The starting design was an antibody Fv, a pair of heavy and light variable domains, modelled against a DUF2695 domain-containing protein from Cytophagales. All structures and outcomes described here were computed, and none was measured in an experiment.

Target sequence: MSAKDEKQKRKALLNSFKQQQRDEKLAGLPLPLTELKALFDYLDEELSETDCDDTLLLTKQFLQKRNLPVTTVTEWLGDHGGYCDCEVLANVEEKFEDVL

Starting design: VH: EVQLVESGGGLVQPGGSLRLSCAASGFNISYKYVHWVRQAPGKGLEWVASIRGRRDRTSYADSVKGRFTISADTSKNTAYLQMNSLRAEDTAVYYCARDGFDPDVPGSDHKALAYWGQGTLVTVSS VL: DIQMTQSPSSLSASVGDRVTITCRASQSIRNRLAWYQQKPGKAPKLLIYSASNLHSGVPSRFSGSRSGTDFTLTISSLQPEDFATYYCQQGSKIPTFGQGTKVEIK

Folding the sequences together gives this model.
């Protein structure tokens, strides 16, 4: 077994690990991925016209209008660094960029 | 590793223009805000402008609105600060900075700026 | 805008002293407060985020606390490398900084 073969085996194992991490992210979502993408787009648009008030006001408005589970989703956002509307974009969207 | 490198500073006359660059590596400026913060000689820190590359979401300090334009080229992972109608009071070291959010640390990064470039000097003088 | 009133503007201290620097926010910012150290010719260095959390690689002699809109940075035993200027910064809205506190050798 050559050193080149061992290097390629380690690379394949790393790639399999990365794929498992992405699959776990998708399985853990508290709403459909399409709705999560729509949330990010909504916040991006609304925050271009109004300042973030250091709350999840716009996020909650989006979730209510679409009949999504507000408490479950906002708790999940907080677990991923989204404590206000601007943090949902700055922290949560970045964390999930590999599945978007 | 996250790195930010400013460039483009120099000497310019009042009323002139200058374009600063902030080359980013280790993260994607499409999804993170990049901030410009300046420091006049012997003075404190002043936030200037911020951009998130996705949809070019920008904000500006009142002191620079209408004169400065922040932009991003996501293909080069670089933010720019176009400074027009420069005044003597714009003389400063200009830093670019990013928050320290770490998804593996619960409660990390409440908009604290963990990553800073080394700065680029802008001197506005006749 | 949220004003950050930092005090004192300067202080003189000896190695080993306990040093306390304060910032007051003009309105509630919850725990959205950071502390920075800056040495001449260098970029600011993050010390404390979220009012009381020590940034990675920062010595444990640095600590931060909050009481309402009053925030405190404490250096428990000043070291020679701690002579610098310190800034607070709020992140609740558009970032604003305190005026700075210069810590000088006595």
């Amino acid at each position: 077994m050559s050193a080149k073969d061992e290097k390629q085996k380690r690379k394949a194992l790393l790639n399999s690990f990365k794929q498992q991490q992405r699959d776990e992210k998708l399985a853990g979502l508290p709403l459909p991925l399409t709705e999560l993408k729509a949330l990010f787009d909504y916040l991006d648009e609304e925050l271009s016209e109004t300042d973030c008030d250091d709350t999840l006001l716009l996020t909650k408005q989006f979730l209510q209008k679409r009949n999504l589970p507000v408490t479950t989703v906002t708790e999940w956002l907080g677990d991923h660094g989204g404590y206000c509307d601007c943090e949902v974009l700055a922290n949560v969207e970045e964390k999930f960029e590999d599945v978007l | 590793e996250v790195q930010l490198v400013e460039s483009g500073g120099g000497l310019v006359q009042p009323g002139g223009s200058l374009r600063l660059s902030c080359a980013a590596s280790g993260f994607n400026i499409s999804y993170k805000y990049v901030h410009w913060v300046r420091q006049a000689p012997g003075k404190g820190l002043e936030w200037v402008a911020s951009i998130r590359g996705r949809r070019d979401r920008t904000s500006y300090a009142d002191s620079v609105k209408g004169r400065f334009t922040i932009s991003a080229d996501t293909s080069k992972n670089t933010a720019y600060l176009q400074m027009n109608s420069l005044r003597a009071e714009d003389t400063a070291v200009y830093y670019c900075a990013r928050d320290g959010f770490d998804p593996d640390v619960p409660g990390s990064d409440h908009k604290a700026l963990a990553y800073w470039g080394q700065g680029t000097l802008v001197t506005v003088s006749s | 805008d949220i004003q950050m009133t930092q005090s004192p503007s300067s202080l003189s201290a000896s190695v080993g002293d306990r040093v306390t620097i304060t910032c007051r926010a003009s309105q509630s910012i919850r725990n959205r407060l950071a502390w920075y150290q800056q040495k001449p010719g260098k970029a600011p260095k993050l010390l404390i985020y979220s009012a009381s959390n020590l940034h990675s690689g920062v010595p444990s002699r640095f600590s931060g606390s909050r009481s309402g809109t009053d925030f405190t940075l404490t250096i428990s035993s000043l070291q020679p490398e701690d002579f610098a200027t310190y800034y607070c910064q709020q992140g609740s809205k558009i970032p604003t900084f305190g005026q700075g506190t210069k810590v000088e050798i006595k």

Residues are numbered sequentially along each chain, not by an antibody numbering scheme. Binder residues are marked heavy or light, and all others belong to the target.

The Fv sat on an acidic surface of helices and loops. In CDR-H1, heavy Y31 lay against target E93, E94 and E97, while heavy K32 formed a salt bridge with E94 and hydrogen bonds to N91 and the backbone of A90. In CDR-H2, heavy R52, R54, R55 and R57 paired with a patch made of target D41, D44 and E93. In CDR-H3, heavy F101 rested on target G81 and N91, and heavy P103 on K95. From CDR-L1, light R30 and R32 formed salt bridges with target D54, and light R32 also reached E87.

## Step 1: heavy K111Y

Heavy K111Y was a predicted loss against the starting design. The CDR-H3 lysine had only grazed target D54, C84, C86 and E87, and the tyrosine variant could not be placed with confidence. A positive charge can favor nearby carboxylates without a direct salt bridge, so losing it may have mattered, as may the added bulk.

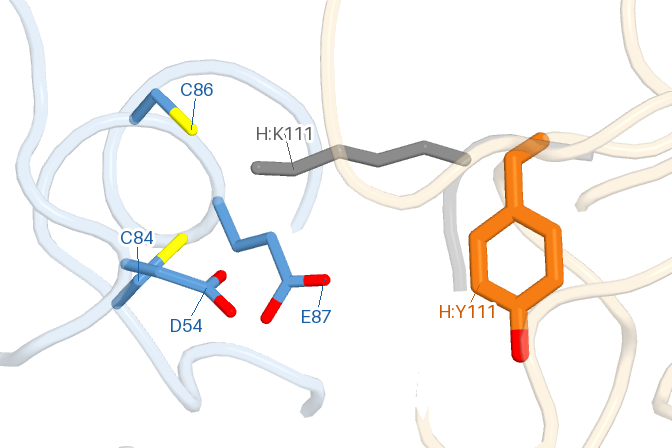
Heavy K111Y near target D54, C84, C86 and E87, with the old side chain in gray, the new one in orange and target residues in blue. The close-ups each come from a single predicted structure, whose polar contacts are dashed; a bond that most other predictions lack is treated as absent in the text.

## Step 2: heavy R55Y

Heavy R55Y came out behind in the prediction. The arginine had formed salt bridges with target D41 and D44 and had also lain against D44. The variant had no reliable pose. Tyrosine can donate a hydrogen bond but lacks the charge to pair with these aspartates, a likely reason for the loss.

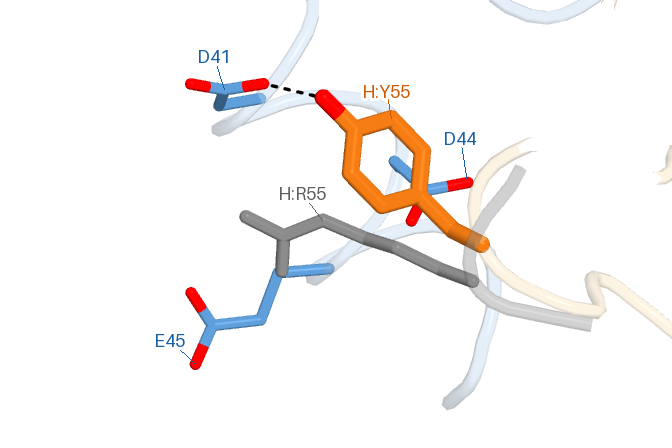
Heavy R55Y beside target D41, D44 and E45.

## Step 3: heavy H110Y

Heavy H110Y, in CDR-H3, was predicted to be harmful. The histidine had made only marginal contact with target E87, and with tyrosine the binding position was uncertain. So faint a contact does not explain the result, although the site may be sensitive to side-chain shape.

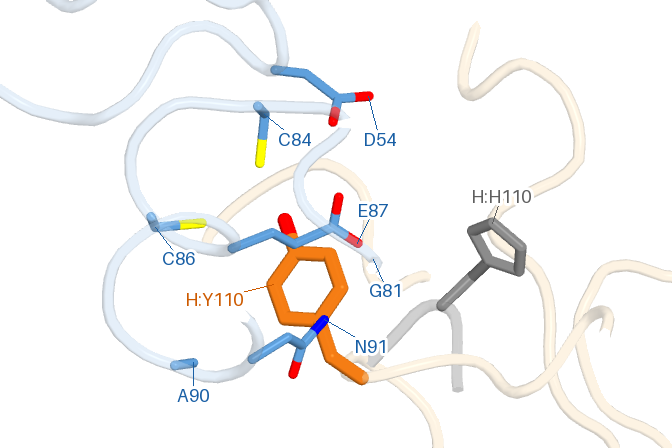
Heavy H110Y, with the variant laid onto the earlier pose, near target C84, C86, E87 and N91.

## Step 4: heavy Y31D + light S92A

Heavy Y31D + light S92A was predicted to weaken binding. Heavy Y31 had rested on target E93, E94 and E97, whereas light S92, in CDR-L3, had just brushed D54. No dependable pose emerged. Replacing a broad ring with a negative charge beside glutamates is the more obvious liability, but the swaps were not separated.

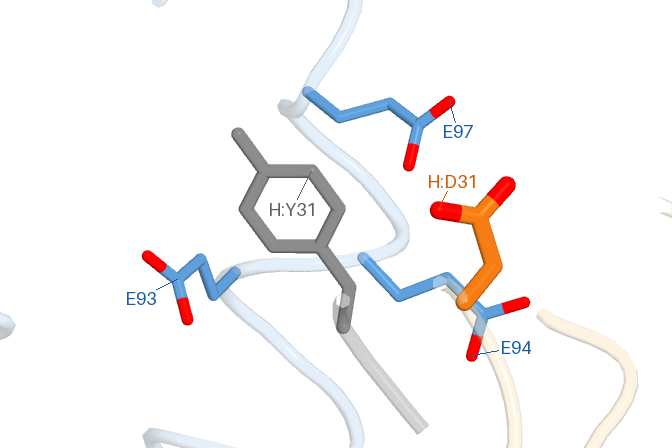
Heavy Y31D facing target E93, E94 and E97.

## Step 5: heavy K32N + heavy P103I

The pair heavy K32N + heavy P103I gave a predicted loss. The lysine had engaged target A90, N91 and E94, the proline had leaned on K95, and the variant's placement was unresolved. Asparagine is shorter than lysine and cannot form the salt bridge with E94, while removing proline may loosen CDR-H3. Either change could have been responsible.

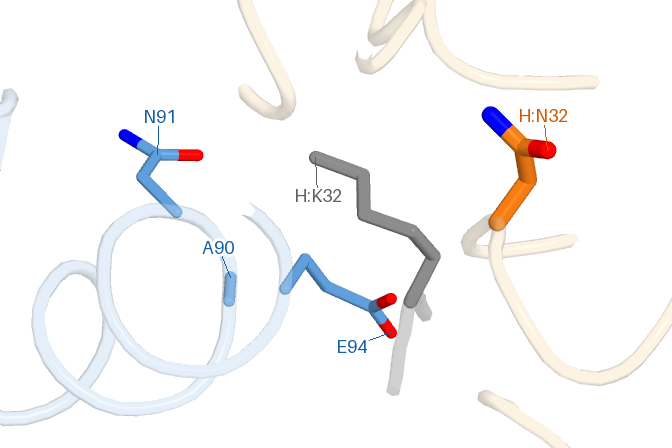
Heavy K32N next to target A90, N91 and E94.

## Step 6: heavy F101Y + heavy K111Y

Heavy F101Y + heavy K111Y fell behind the starting design in the prediction. The phenylalanine had lain on target G81 and N91, with the lysine loosely near D54, C84, C86 and E87. The new contacts could not be established. Heavy K111Y had already been unfavorable alone, so this step showed only that the extra hydroxyl at heavy position 101 did not rescue it.

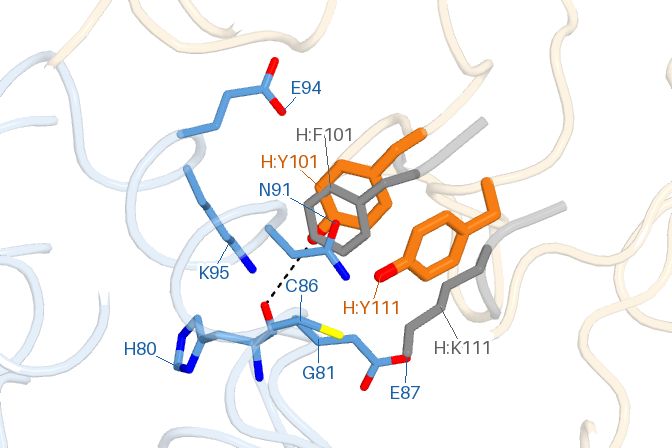
Heavy F101Y + heavy K111Y among target G81, C86, E87 and N91.

## Step 7: heavy Y33L + light S92A

Heavy Y33L + light S92A was predicted to be damaging, and the variant lacked a well-defined pose. Heavy Y33, in CDR-H1, had no consistent contact with the target, and light S92 only skimmed D54, so the contacts offer no explanation. Light S92A had now appeared in two unfavorable pairs, but its own effect remained unknown.

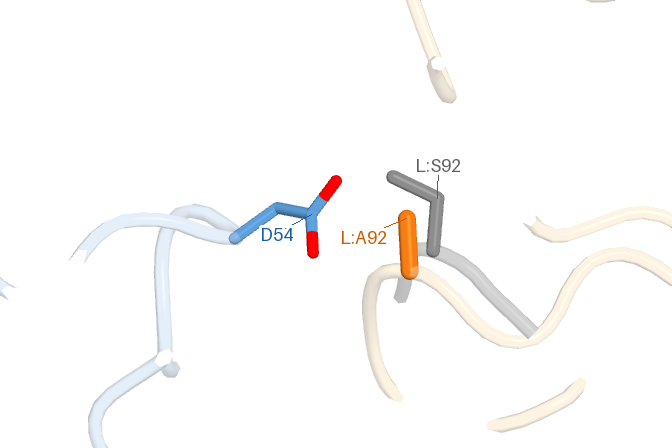
Light S92A near target D54.

## Step 8: heavy R55N

A predicted loss followed heavy R55N. The arginine's salt bridges with target D41 and D44 were given up, and no trustworthy pose replaced them. Asparagine keeps a polar end but has neither the charge nor the reach of arginine, and either shortfall could have counted.

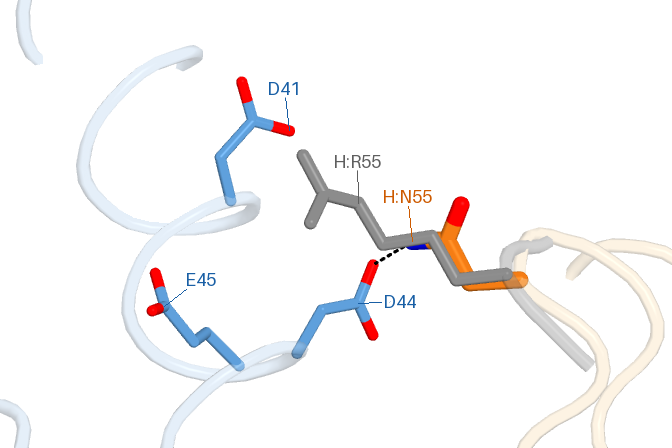
Heavy R55N beside target D41, D44 and E45.

## Step 9: heavy R55Q

Heavy R55Q was also predicted to weaken binding, again without a settled pose. Glutamine reaches farther than asparagine but still cannot form salt bridges with target D41 and D44. With aromatic, short polar and longer polar replacements all unfavorable, the simplest inference was that this position depended on arginine's charged group.

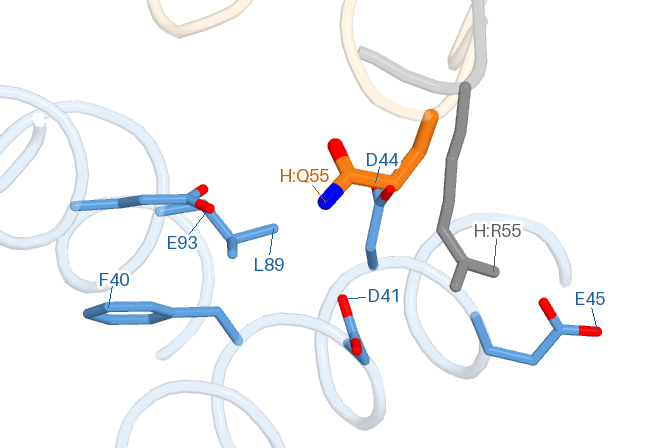
Heavy R55Q, with the variant laid onto the earlier pose, near target F40, D41, D44 and E93.

## Step 10: light R32H

Light R32H came out behind in the prediction, leaving the starting design as the best design so far. The arginine had paired with target D54 and E87, whereas the histidine variant could not be positioned reliably. Histidine is shorter and mostly uncharged at neutral pH, so it was probably a poor substitute between these carboxylates.

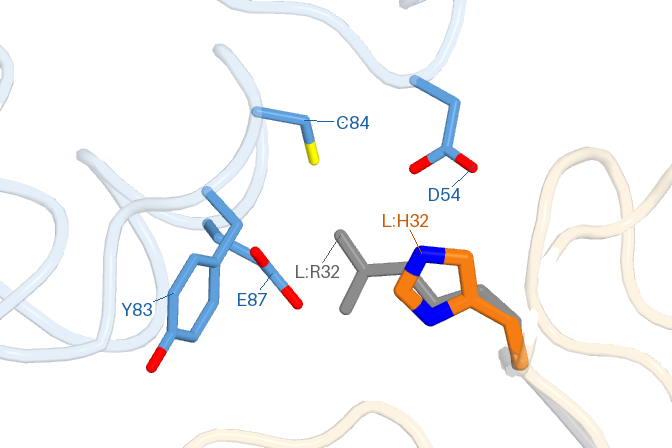
Light R32H, with the variant laid onto the earlier pose, near target D54, Y83, C84 and E87.

## Step 11: heavy F101V

Heavy F101V brought a large predicted gain and became the best design so far. Where phenylalanine had rested on target G81 and N91, valine sat against A90, and the Fv shifted on the target. Heavy Y31 gained a hydrogen bond to target E97, heavy K32 settled against A90, and heavy R55 came to lie on F40. In exchange, heavy K32 lost its packing on target E94, heavy R55 its salt bridge with D44, and light R30 its hydrogen bond to the D54 backbone.

A compact nonpolar side chain suits the small methyl group of alanine. The spread of the changes suggests that removing the ring also let the whole Fv seat better.

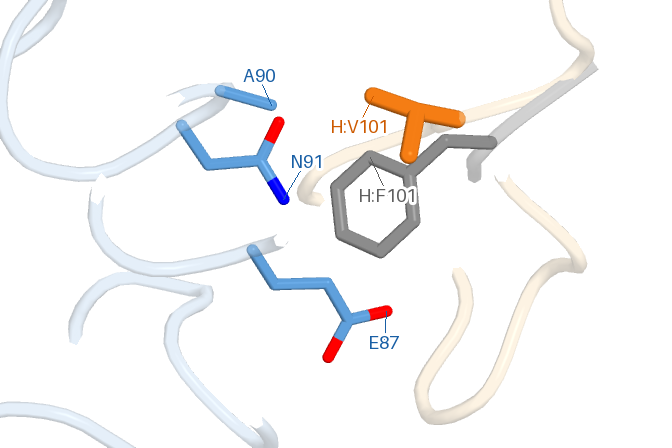
Heavy F101V, with the old binder laid onto the new pose, beside target E87, A90 and N91.

## Step 12: light S92G

Added to the heavy F101V design, light S92G was predicted to be advantageous and was carried forward. Serine and glycine alike made only slight contact with target D51, their neighbor in the shifted pose. The backbone of the adjacent light K93, however, gained a hydrogen bond to D51. Heavy K111 and light R30 lost their salt bridges with D51, and light R30 also lost a hydrogen bond to the backbone of target C52. Glycine permits backbone angles that other residues disfavor, which may have let CDR-L3 fit this target loop more closely.

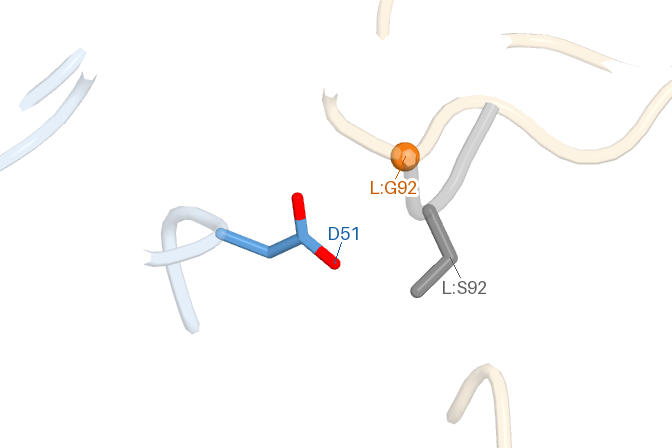
Light S92G next to target D51.

## Step 13: heavy S108D

Heavy S108D produced a large predicted loss against the best design so far. The CDR-H3 serine had lightly touched target E87. The aspartate kept no regular contact with the target, and the Fv adopted a different pose. Repulsion between the new carboxylate and E87 is a plausible cause.

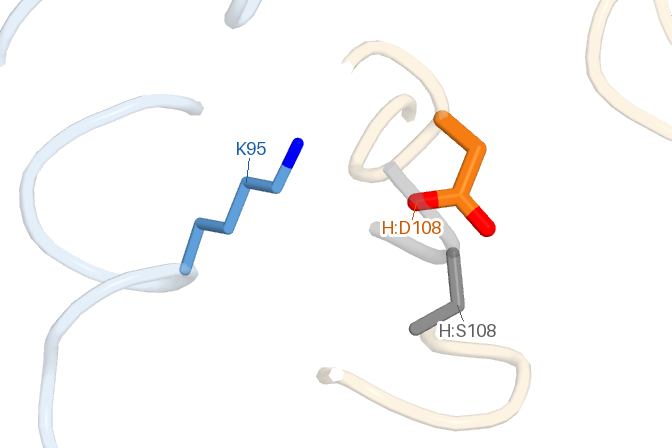
Heavy S108D, with the old binder laid onto the new pose, shown with target K95.

## Step 14: heavy R57K + light R32H

Heavy R57K + light R32H was predicted to be harmful and was not kept. Heavy R57 had formed a salt bridge with target D44 and rested on S48; the lysine lay against D44 and paired with E45 instead, while heavy R52 picked up a salt bridge with D44. Light R32 had held target D51 by a salt bridge and the C52 backbone by a hydrogen bond, whereas histidine touched and hydrogen-bonded to D54.

The heavy swap preserved charge and the light swap largely removed it. Light R32H had been unfavorable alone in the earlier pose, making it the likelier cause, but heavy R57K was never tested separately.

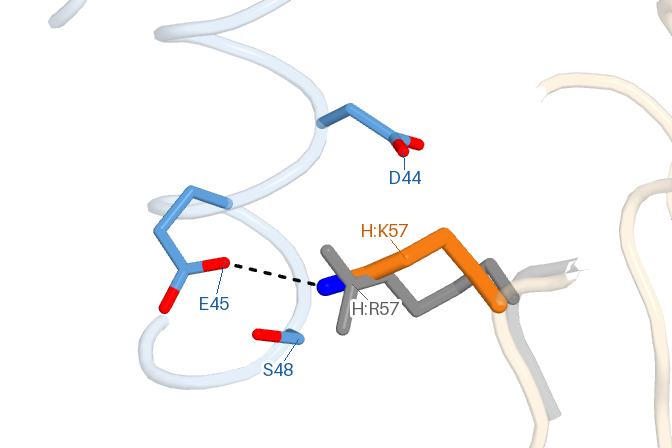
Heavy R57K beside target D44, E45 and S48.

## Step 15: heavy R52Y

Heavy R52Y came out far behind in the prediction. The arginine had lain along target L89, hydrogen-bonded to its backbone and formed a salt bridge with E93. Tyrosine merely grazed E93 and E94, and the pose changed. Arginine's long stem and charged tip apparently served as an anchor that a rigid, neutral ring could not reproduce.

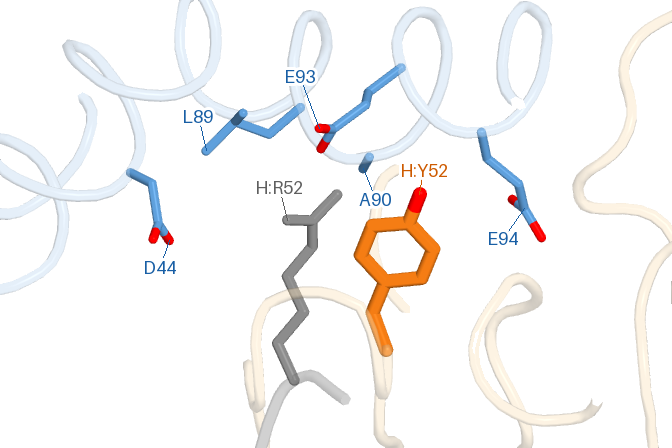
Heavy R52Y near target D44, L89, E93 and E94.

## Step 16: heavy D102N + light K93N

Heavy D102N + light K93N was predicted to strengthen binding and became the best design so far. At heavy position 102, in CDR-H3, both side chains only brushed target N91. Light K93 had rested on target E49 and bonded to D51 through its backbone. The asparagine kept that bond, packed against D51, and added hydrogen bonds to D51 and the backbone of target L47.

A short amide seems well matched to these nearby polar groups. However, heavy D102N also removed a negative charge near an acidic surface, so neither swap can be given the credit alone.

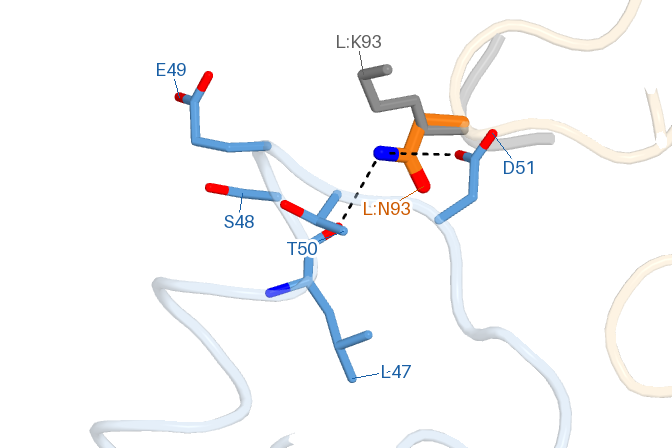
Light K93N among target L47, E49, T50 and D51.

## Step 17: heavy H110N

Heavy H110N was predicted to be strongly damaging. In the best design so far, the histidine packed against target C86, and with asparagine no convincing pose remained. An amide offers less surface for that contact than a ring does. Since the larger tyrosine had also been unfavorable in the starting design, the site may depend on histidine's particular size and shape.

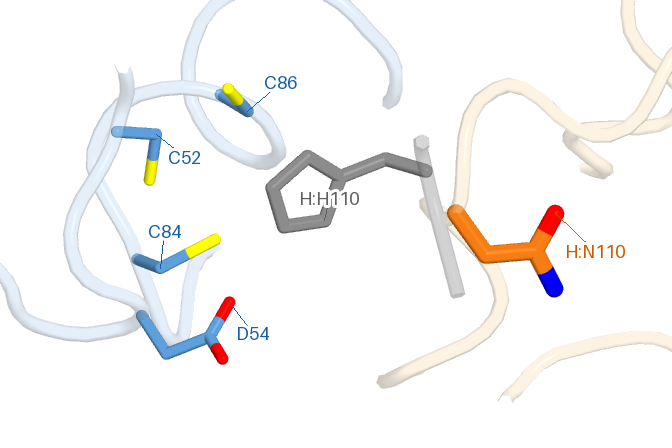
Heavy H110N near target C52, D54, C84 and C86.

## Step 18: heavy H110N + light H55Y

Heavy H110N + light H55Y was a large predicted loss, with the binding position undetermined. Heavy H110 had rested on target C86, while light H55, in CDR-L2, had no lasting target contact. Heavy H110N alone had already caused a large loss, and the light swap did not make up for it.

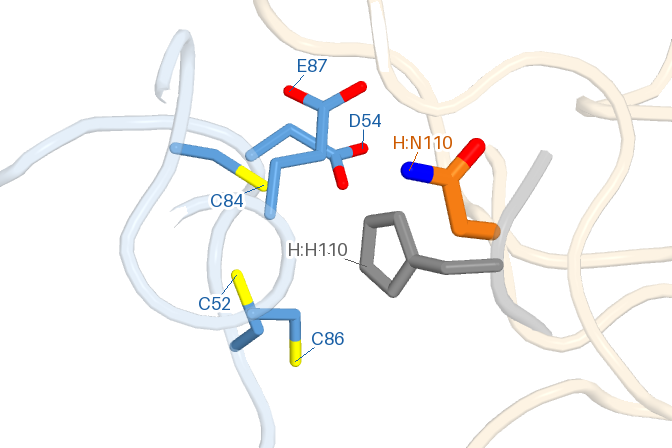
Heavy H110N, with the variant laid onto the earlier pose, beside target C52, C84, C86 and E87.

## The best design

The best design overall came from step 16 and carried heavy F101V + heavy D102N + light S92G + light K93N. It came out far ahead of the starting design in the prediction, with a confidently modelled interface.

Final design: VH: EVQLVESGGGLVQPGGSLRLSCAASGFNISYKYVHWVRQAPGKGLEWVASIRGRRDRTSYADSVKGRFTISADTSKNTAYLQMNSLRAEDTAVYYCARDGVNPDVPGSDHKALAYWGQGTLVTVSS VL: DIQMTQSPSSLSASVGDRVTITCRASQSIRNRLAWYQQKPGKAPKLLIYSASNLHSGVPSRFSGSRSGTDFTLTISSLQPEDFATYYCQQGGNIPTFGQGTKVEIK

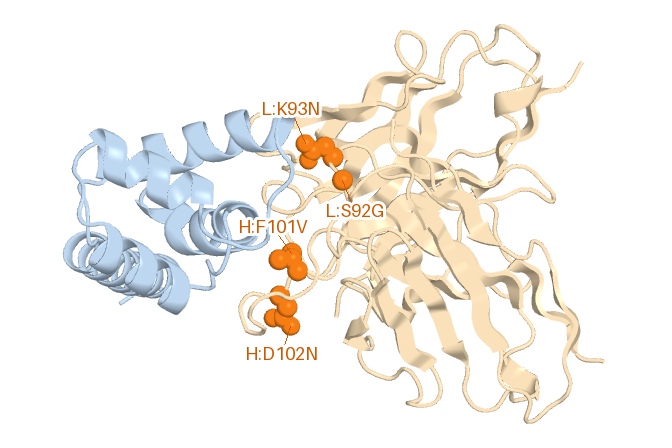
The final complex, with the target in pale blue, the binder in pale orange and side chains that differ from the start as orange spheres.

## What the target wants from a binder

The predictions favored long, positively charged side chains facing the target's acidic helices. In the final model, heavy R52, R54 and R55 converged on target E93, heavy R55 also reached D41, and heavy R57 paired with D44 and E45. The case for arginine was clearest at heavy positions 52 and 55, which were changed singly. Heavy K32 paired with target E94, and the ring of heavy Y31 covered E93, E94 and E97, though both were tested only in double swaps.

In CDR-H3, the predictions favored a compact nonpolar residue at heavy position 101 against target A90, histidine at heavy position 110 against C86, and lysine over tyrosine at heavy position 111. Heavy P103 and P106 rested on target N91 and Y83, and the backbone of heavy G107 bonded to E87. Around target D51, the favored arrangement was arginine at light position 32, glycine at light position 92, and asparagine at light position 93, the last accepted together with a neutral amide at heavy position 102.

The predictions argued against neutralizing the anchoring arginines, adding a negative charge near target E87, and placing a bulky ring where a compact side chain fitted. They also cautioned against treating a faint contact as a free position, since swaps at heavy positions 108, 110 and 111 were all predicted to weaken binding.